Client: The target is bacterial small ribosomal subunit protein bS20: MANHKSAIKRNRQNEKKYERNKAYRTIVKNAIKNVTTEIEAANKDGATLAMKQAEKAISRVASKGVLHKVAASRKISGLAKKVHQLVSAG

The starting minibinder is: SREMIEDQADFIRSTLDELAENGVDPALIARLRREVDEAEAAGDYERVRRLSPEAMTIFLALP

Predicted complex (target, then binder):
């Protein structure tokens, strides 16, 4: 009954959480794109660094519950395979 | 290529926007935005590429 202001505050907190989770998903998407971009440029050093950062970013965002852990593992494994092929020259 | 420079610059700017929302020092954010703008205007892909991991390093250091 006395919770009208509490309900409004909770709705604002939910909106902030939703926008922050969306921003985390955007950061992961862009980190993955950065790996792909370096692979397409055949930049071995750049791809290695981008991959290391993407793994950390995906793991951090997954630990916050924003990403499904199985989907994160699949994306990491797919990217790591491509970077390995590039770095190994074959 | 100019398209690759623009894509990387946009990625960095998106990351900087998130850093600003997480309370990272506004002076640091402003400096990195200026460096991205200058590198993109110069067509300096290598410089833009190096700014990407700098922005990501700061993001990964957030609590």
């Amino acid at each position: 009954m006395a919770n009208h202001k509490s309900a409004i505050k909770r709705n604002r907190q939910n909106e902030k959480k939703y926008e922050r989770n969306k921003a985390y998903r955007t950061i992961v998407k862009n980190a993955i794109k950065n790996v792909t971009t370096e692979i397409e440029a055949a930049n071995k050093d750049g791809a290695t660094l981008a991959m290391k950062q993407a793994e950390k970013a995906i793991s951090r965002v997954a630990s916050k519950g924003v990403l499904h852990k199985v989907a994160a593992s699949r994306k990491i494994s797919g990217l790591a395979k491509k970077v390995h092929q590039l770095v190994s020259a074959g | 290529s100019r398209e690759m420079i623009e894509d990387q610059a946009d990625f960095i700017r998106s990351t900087l926007d998130e850093l600003a929302e997480n309370g990272v020092d506004p002076a640091l954010i402003a400096r990195l935005r200026r460096e991205v703008d200058e590198a993109e205007a110069a067509g300096d892909y290598e410089r833009v590429r190096r700014l990407s991991p700098e922005a990501m390093t700061i993001f990964l250091a957030l609590p």

Consultant: All structures and binding outcomes here are computed, with no affinity measurements behind them.

Client: What does Met4→Gln + Leu62→Thr do to the binder?

Consultant: Met4 lies in helix 1 and Leu62 in the terminal loop, neither with reliable contacts because the starting design has no well-defined placement on the target. Predicted binding is unchanged. The variant's placement is just as uncertain, so the parent sequence stays.

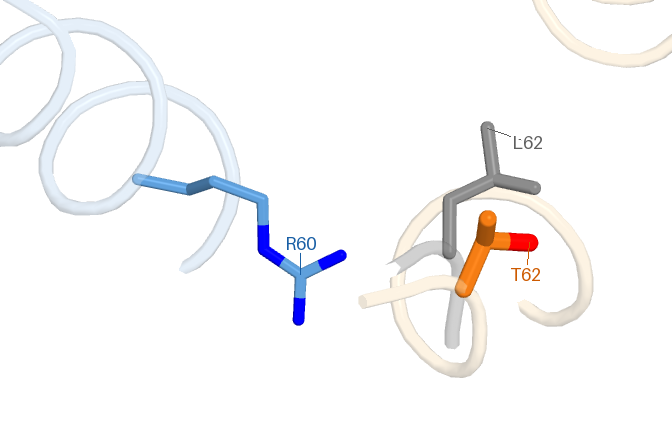
Leu62→Thr near target Arg60, with the old side chain gray, the new one orange and target residues blue. Only one of the repeated predictions is pictured each time, with dashes for its possible hydrogen bonds; the discussion ignores those that don't recur across predictions.

Client: What about Pro53→Phe + Leu60→Asn?

Consultant: Both sit in helix 3, again without dependable contacts. The pair is predicted to boost binding greatly and becomes the parent sequence. Phe53 rests against target Glu38, Leu49 and Ala50, while Asn60 hydrogen-bonds to the backbone of target Gln53 and Ala57. Removing proline may also steady the helix, though the substitutions' contributions cannot be separated.

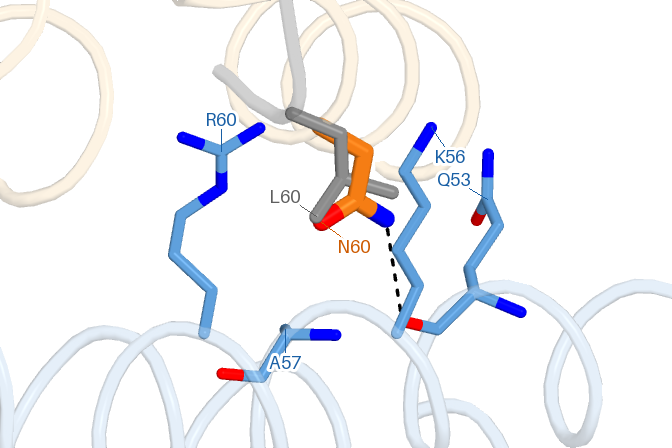
Leu60→Asn beside target Gln53, Lys56, Ala57 and Arg60.

Client: And Val48→Ile + Asn60→Pro?

Consultant: Val48, in helix 3, has no consistent target contact, whereas Asn60 makes those hydrogen bonds. This variant underperforms badly in silico, and the binder no longer settles into a reliable position. Proline lacks the amide side chain and disrupts helices, making it the likelier cause.

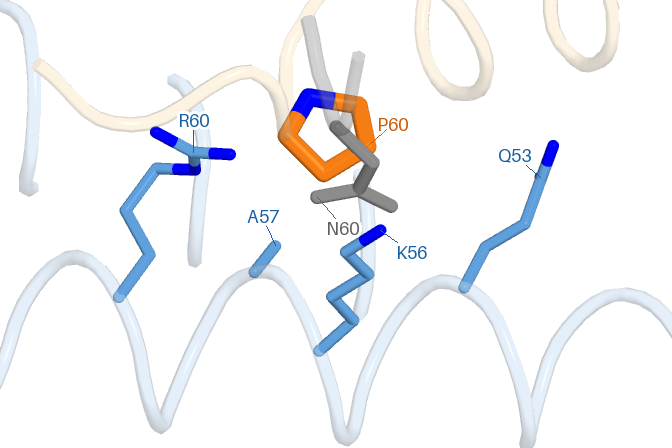
Asn60→Pro overlaid on the parent's pose, with target Gln53, Lys56, Ala57 and Arg60.

Client: How does Ser52→Asn fare?

Consultant: Ser52, in helix 3, hydrogen-bonds to target Asn34. Predicted binding is improved, and the substitution is kept. Asn52 bonds to both target Asn30 and Asn34, probably because its longer amide can donate and accept hydrogen bonds across that polar patch.

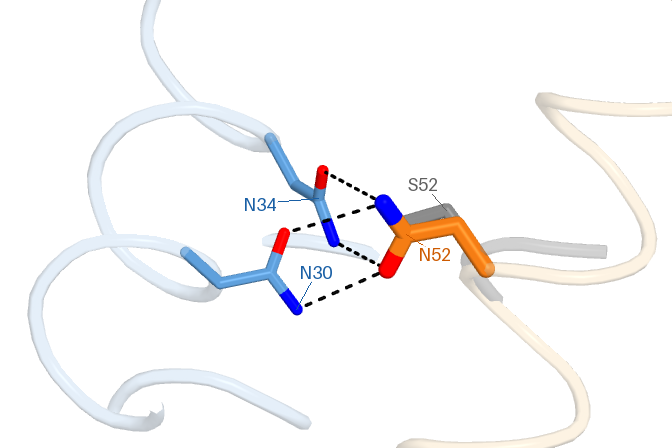
Ser52→Asn with target Asn30 and Asn34.

Client: What happens with Phe11→Thr + Arg49→Thr?

Consultant: Phe11, in helix 1, lies against target Thr26, Lys29 and Asn30; Arg49, in helix 3, forms a salt bridge with target Glu38. The variant is a much poorer predicted binder. Thr11 loses target Lys29, and Thr49 only grazes the target. The lost charge pair plausibly matters, but either substitution could contribute.

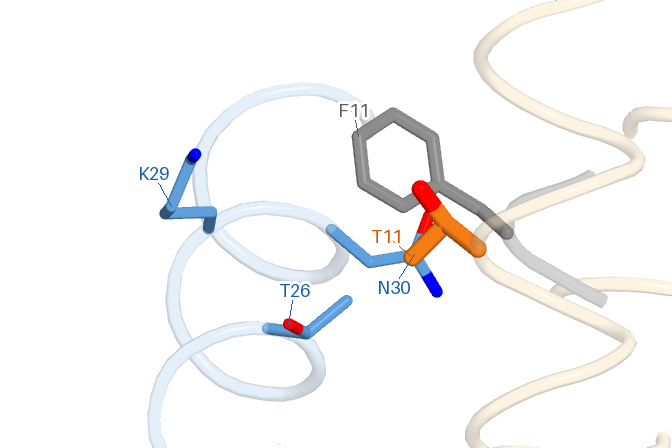
Phe11→Thr with target Thr26, Lys29 and Asn30.

Client: And Ile29→Val?

Consultant: Ile29 is in helix 2, clear of the interface. Predicted binding stays level, so the parent sequence stands. Valine also makes no lasting contact, and the fold seems to tolerate one less carbon.

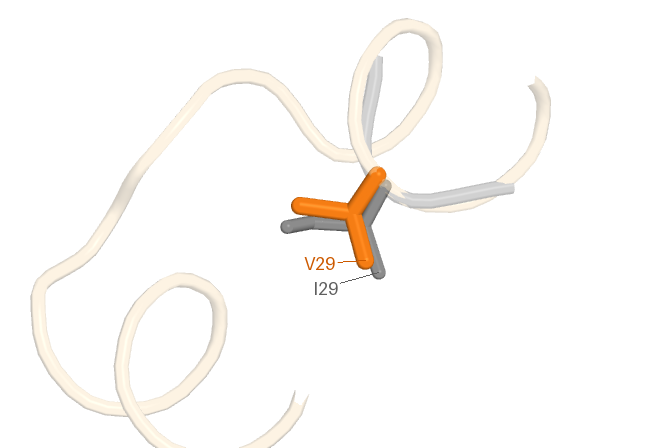
Ile29→Val, with no target residue close enough to show.

Client: What does Phe53→Met do?

Consultant: Phe53 covers target Glu38, Leu49 and Ala50. The substitution is predicted to diminish binding. Methionine retains target Leu49 and Ala50 and leans on Gln53, but loses Glu38. A flexible chain probably fills this surface less well than a flat ring.

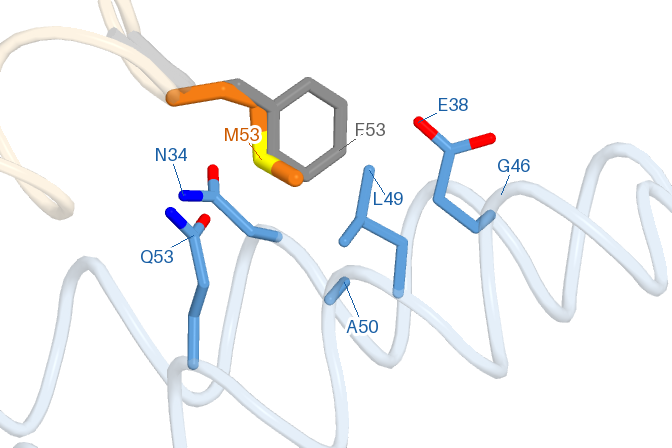
Phe53→Met among target Asn34, Glu38, Gly46, Leu49, Ala50 and Gln53.

Client: How about Phe53→Tyr + Asn60→Leu?

Consultant: Phe53 fills that same patch, and Asn60 bonds to the backbone of target Gln53 and Ala57. The combination underperforms in silico. Tyr53 hydrogen-bonds to target Glu38 instead of packing against it, while Leu60 keeps nonpolar contact but cannot make asparagine's side-chain bonds. Either change could explain the decline.

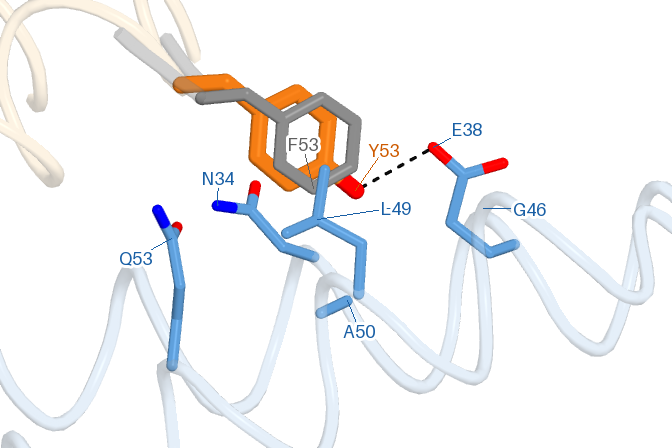
Phe53→Tyr among target Asn34, Glu38, Gly46, Leu49, Ala50 and Gln53.

Client: What comes of Glu18→Phe + Thr57→Ala?

Consultant: Glu18, in helix 1, touches target Tyr24 and Ile27 and hydrogen-bonds to that tyrosine; Thr57, in helix 3, bonds to target Gln53. This is a better predicted binder and becomes the parent sequence. Phe18 spreads over target Ala23, Tyr24 and Ile27, while Ala57 just brushes Gln53. A ring likely suits that hydrophobic patch better than a charge, although helix-favoring alanine may help too.

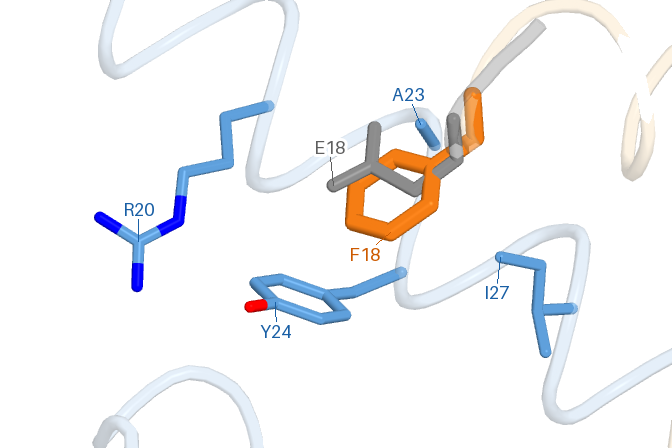
Glu18→Phe with target Arg20, Ala23, Tyr24 and Ile27.

Client: And Arg50→Lys + Leu51→Ile?

Consultant: Neither helix 3 residue engages the target consistently. The variant performs about the same in silico and is not adopted. Both replacements preserve the chemistry and remain outside the interface.

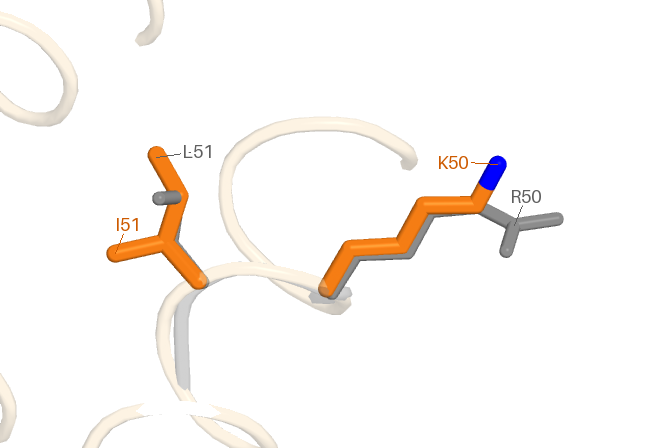
Arg50→Lys + Leu51→Ile, with no target residue near enough to show.

Client: What about Phe18→Tyr + Tyr45→Leu?

Consultant: Phe18 sits on target Ala23, Tyr24 and Ile27, and Tyr45, in helix 3, skims target Thr37. Predicted binding is reduced. Tyr18 keeps those neighbors and adds a hydrogen bond to target Tyr24, while Leu45 drifts out of contact. The contacts offer no clear explanation.

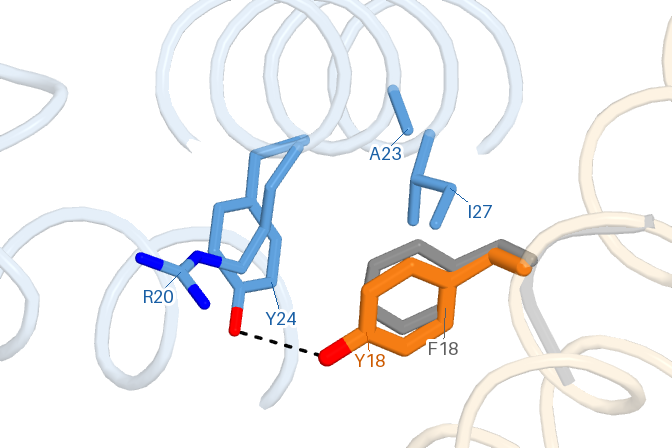
Phe18→Tyr with target Arg20, Ala23, Tyr24 and Ile27.

Client: How does Arg49→Val + Pro63→Tyr fare?

Consultant: Arg49 pairs with target Glu38, and the terminal Pro63 bonds through its backbone to target Arg60. The pair is predicted to diminish binding sharply. Tyr63 hydrogen-bonds to target Tyr24 and lies against Arg60, which the binder's Phe59 stops touching. Val49 hardly reaches the target, again suggesting that the salt bridge matters.

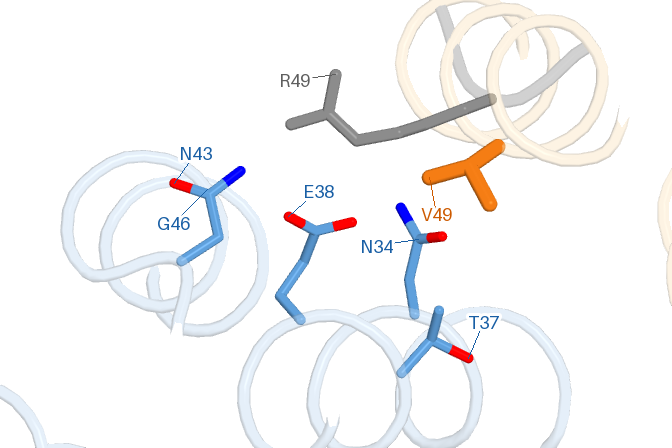
Arg49→Val with target Asn34, Thr37, Glu38, Asn43 and Gly46.

Client: And Asn52→Arg?

Consultant: Asn52 links target Asn30 and Asn34. The result is a poorer predicted binder. Arg52 keeps target Asn34 and gains a salt bridge to Glu38, but loses Asn30, while the binder's Phe11 leaves target Thr26 and Lys29. The long side chain may shift the fit, and Arg49 already supplies a positive charge nearby.

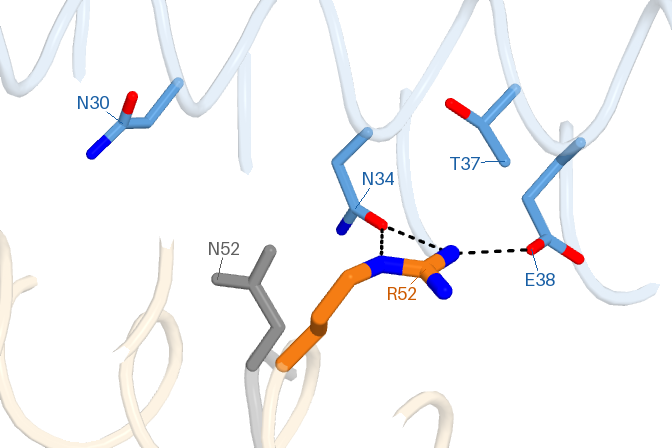
Asn52→Arg with target Asn30, Asn34, Thr37 and Glu38.

Client: What does Tyr45→Ser do?

Consultant: Tyr45 has only glancing contact with target Thr37. Predicted binding is essentially unchanged, and the parent sequence stays. Serine gives up that contact, so the ring appears dispensable. This hints that Tyr18 caused the earlier decline, although leucine and serine need not behave alike.

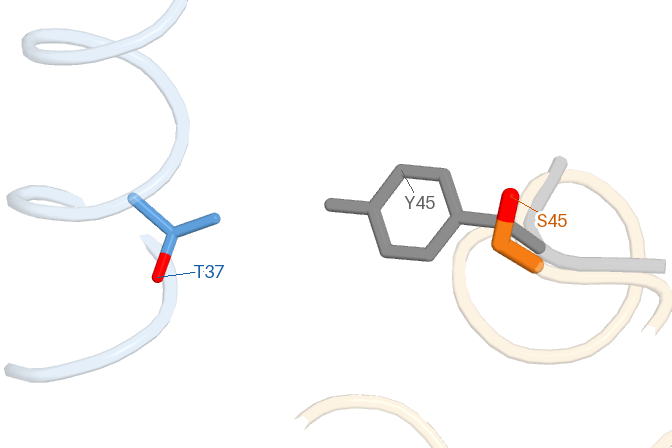
Tyr45→Ser near target Thr37.

Client: How about Phe11→Gln?

Consultant: Phe11 rests on target Thr26, Lys29 and Asn30. The variant roughly matches the parent sequence in silico and does not replace it. Gln11 lies against target Asn30 and Lys33 and hydrogen-bonds to Asn30 and Asn34. These polar contacts seem to offset the lost ring and the binder's Asn52 letting go of target Asn30.

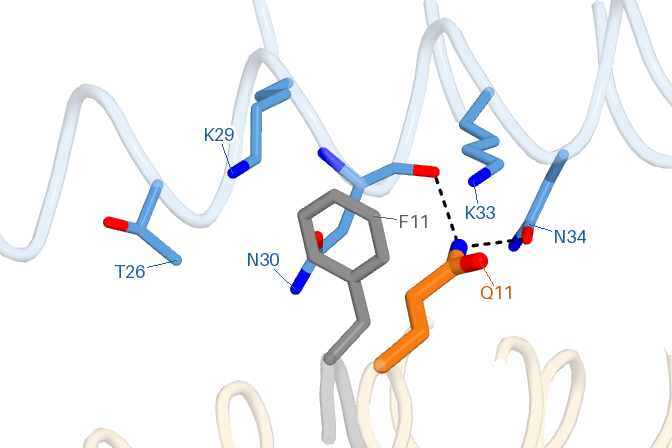
Phe11→Gln with target Thr26, Lys29, Asn30, Lys33 and Asn34.

Client: What happens with Arg49→Ala + Phe53→Glu?

Consultant: Both original residues meet target Glu38, and Phe53 also covers target Leu49 and Ala50. Predicted binding is greatly reduced. Ala49 cannot form the salt bridge, and Glu53 puts a negative charge beside target Glu38. Attraction probably gives way to repulsion, with aromatic packing lost as well.

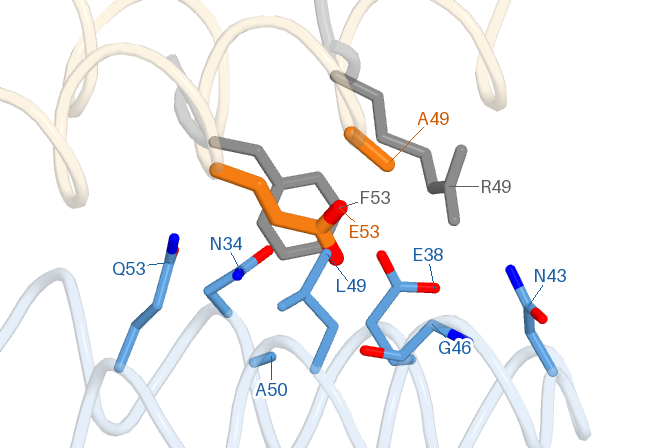
Arg49→Ala + Phe53→Glu among target Asn34, Glu38, Asn43, Gly46, Leu49, Ala50 and Gln53.

Client: And Arg49→Met + Phe59→Leu?

Consultant: Arg49 both lies along target Glu38 and pairs with its charge; Phe59, in helix 3, nestles among target Tyr24, Ile27, Ala57 and Arg60. This variant underperforms by a wide margin in silico. Met49 keeps the packing without the salt bridge, and Leu59 reaches only target Ile27. Both losses could plausibly be costly.

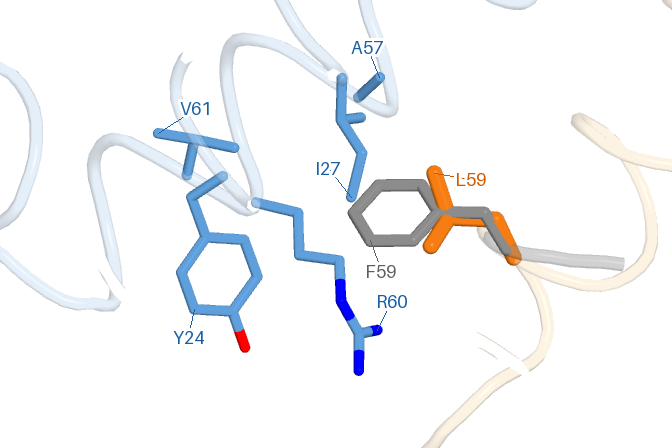
Phe59→Leu with target Tyr24, Ile27, Ala57, Arg60 and Val61.

Client: What about Phe18→Tyr + Met56→Phe?

Consultant: Phe18 covers target Ala23, Tyr24 and Ile27, while Met56, in helix 3, fits against target Ile27 and Ala31. The variant is a far poorer predicted binder. Tyr18 bonds to target Tyr24 but loses Ala23. Phe56 additionally touches target Asn30, Gln53 and Ala57, yet the binder's Asn52 loses its bond to target Asn34. The ring may crowd the interface, though Tyr18 could share responsibility.

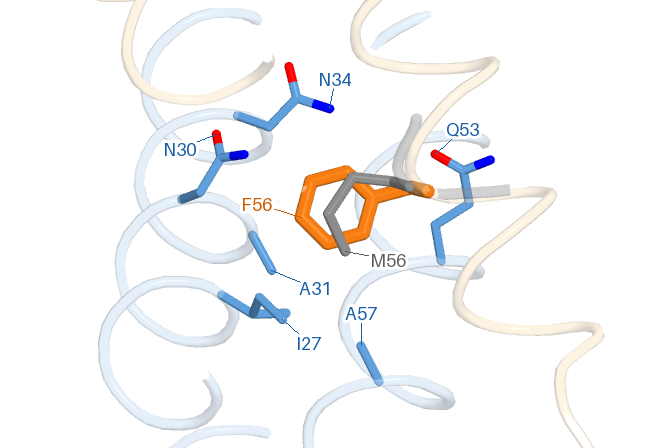
Met56→Phe with target Ile27, Asn30, Ala31, Asn34, Gln53 and Ala57.

Client: Which design comes out best overall?

Consultant: The one carrying Glu18→Phe + Ser52→Asn + Pro53→Phe + Thr57→Ala + Leu60→Asn. It is a far better predicted binder than the start, with a confidently modelled interface. Its sequence is: SREMIEDQADFIRSTLDFLAENGVDPALIARLRREVDEAEAAGDYERVRRLNFEAMAIFNALP

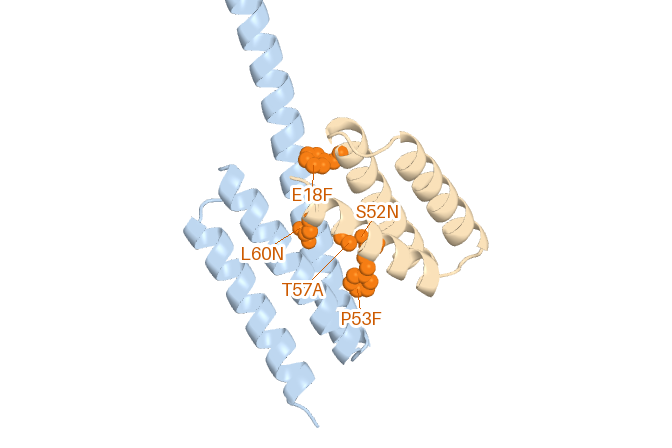
The final complex, with the target pale blue, the binder pale orange and side chains differing from the start as orange spheres.

Client: So what does this target want from a binder?

Consultant: The predictions favor binder helices 1 and 3 presenting hydrophobic groups alongside well-placed polar ones. Phe53 covers the patch at target Leu49 and Ala50, while Phe18, Met56 and Phe59 gather around target Ile27. Asn52 suits target Asn30 and Asn34, Asn60 reaches exposed target backbone, and Arg49 complements target Glu38. Binder position 11 accepts phenylalanine or glutamine, and positions 29, 45, 50 and 51 show some latitude.

The predictions disfavor methionine at binder position 53 and arginine at 52. Evidence from paired substitutions, which is less certain, also argues against removing Arg49, shrinking Phe59, enlarging Met56, putting tyrosine at 18 or 53, placing an acid beside target Glu38, or using proline or leucine at 60. An extra hydrogen bond or salt bridge does not by itself improve predicted binding; the side chain also has to fit.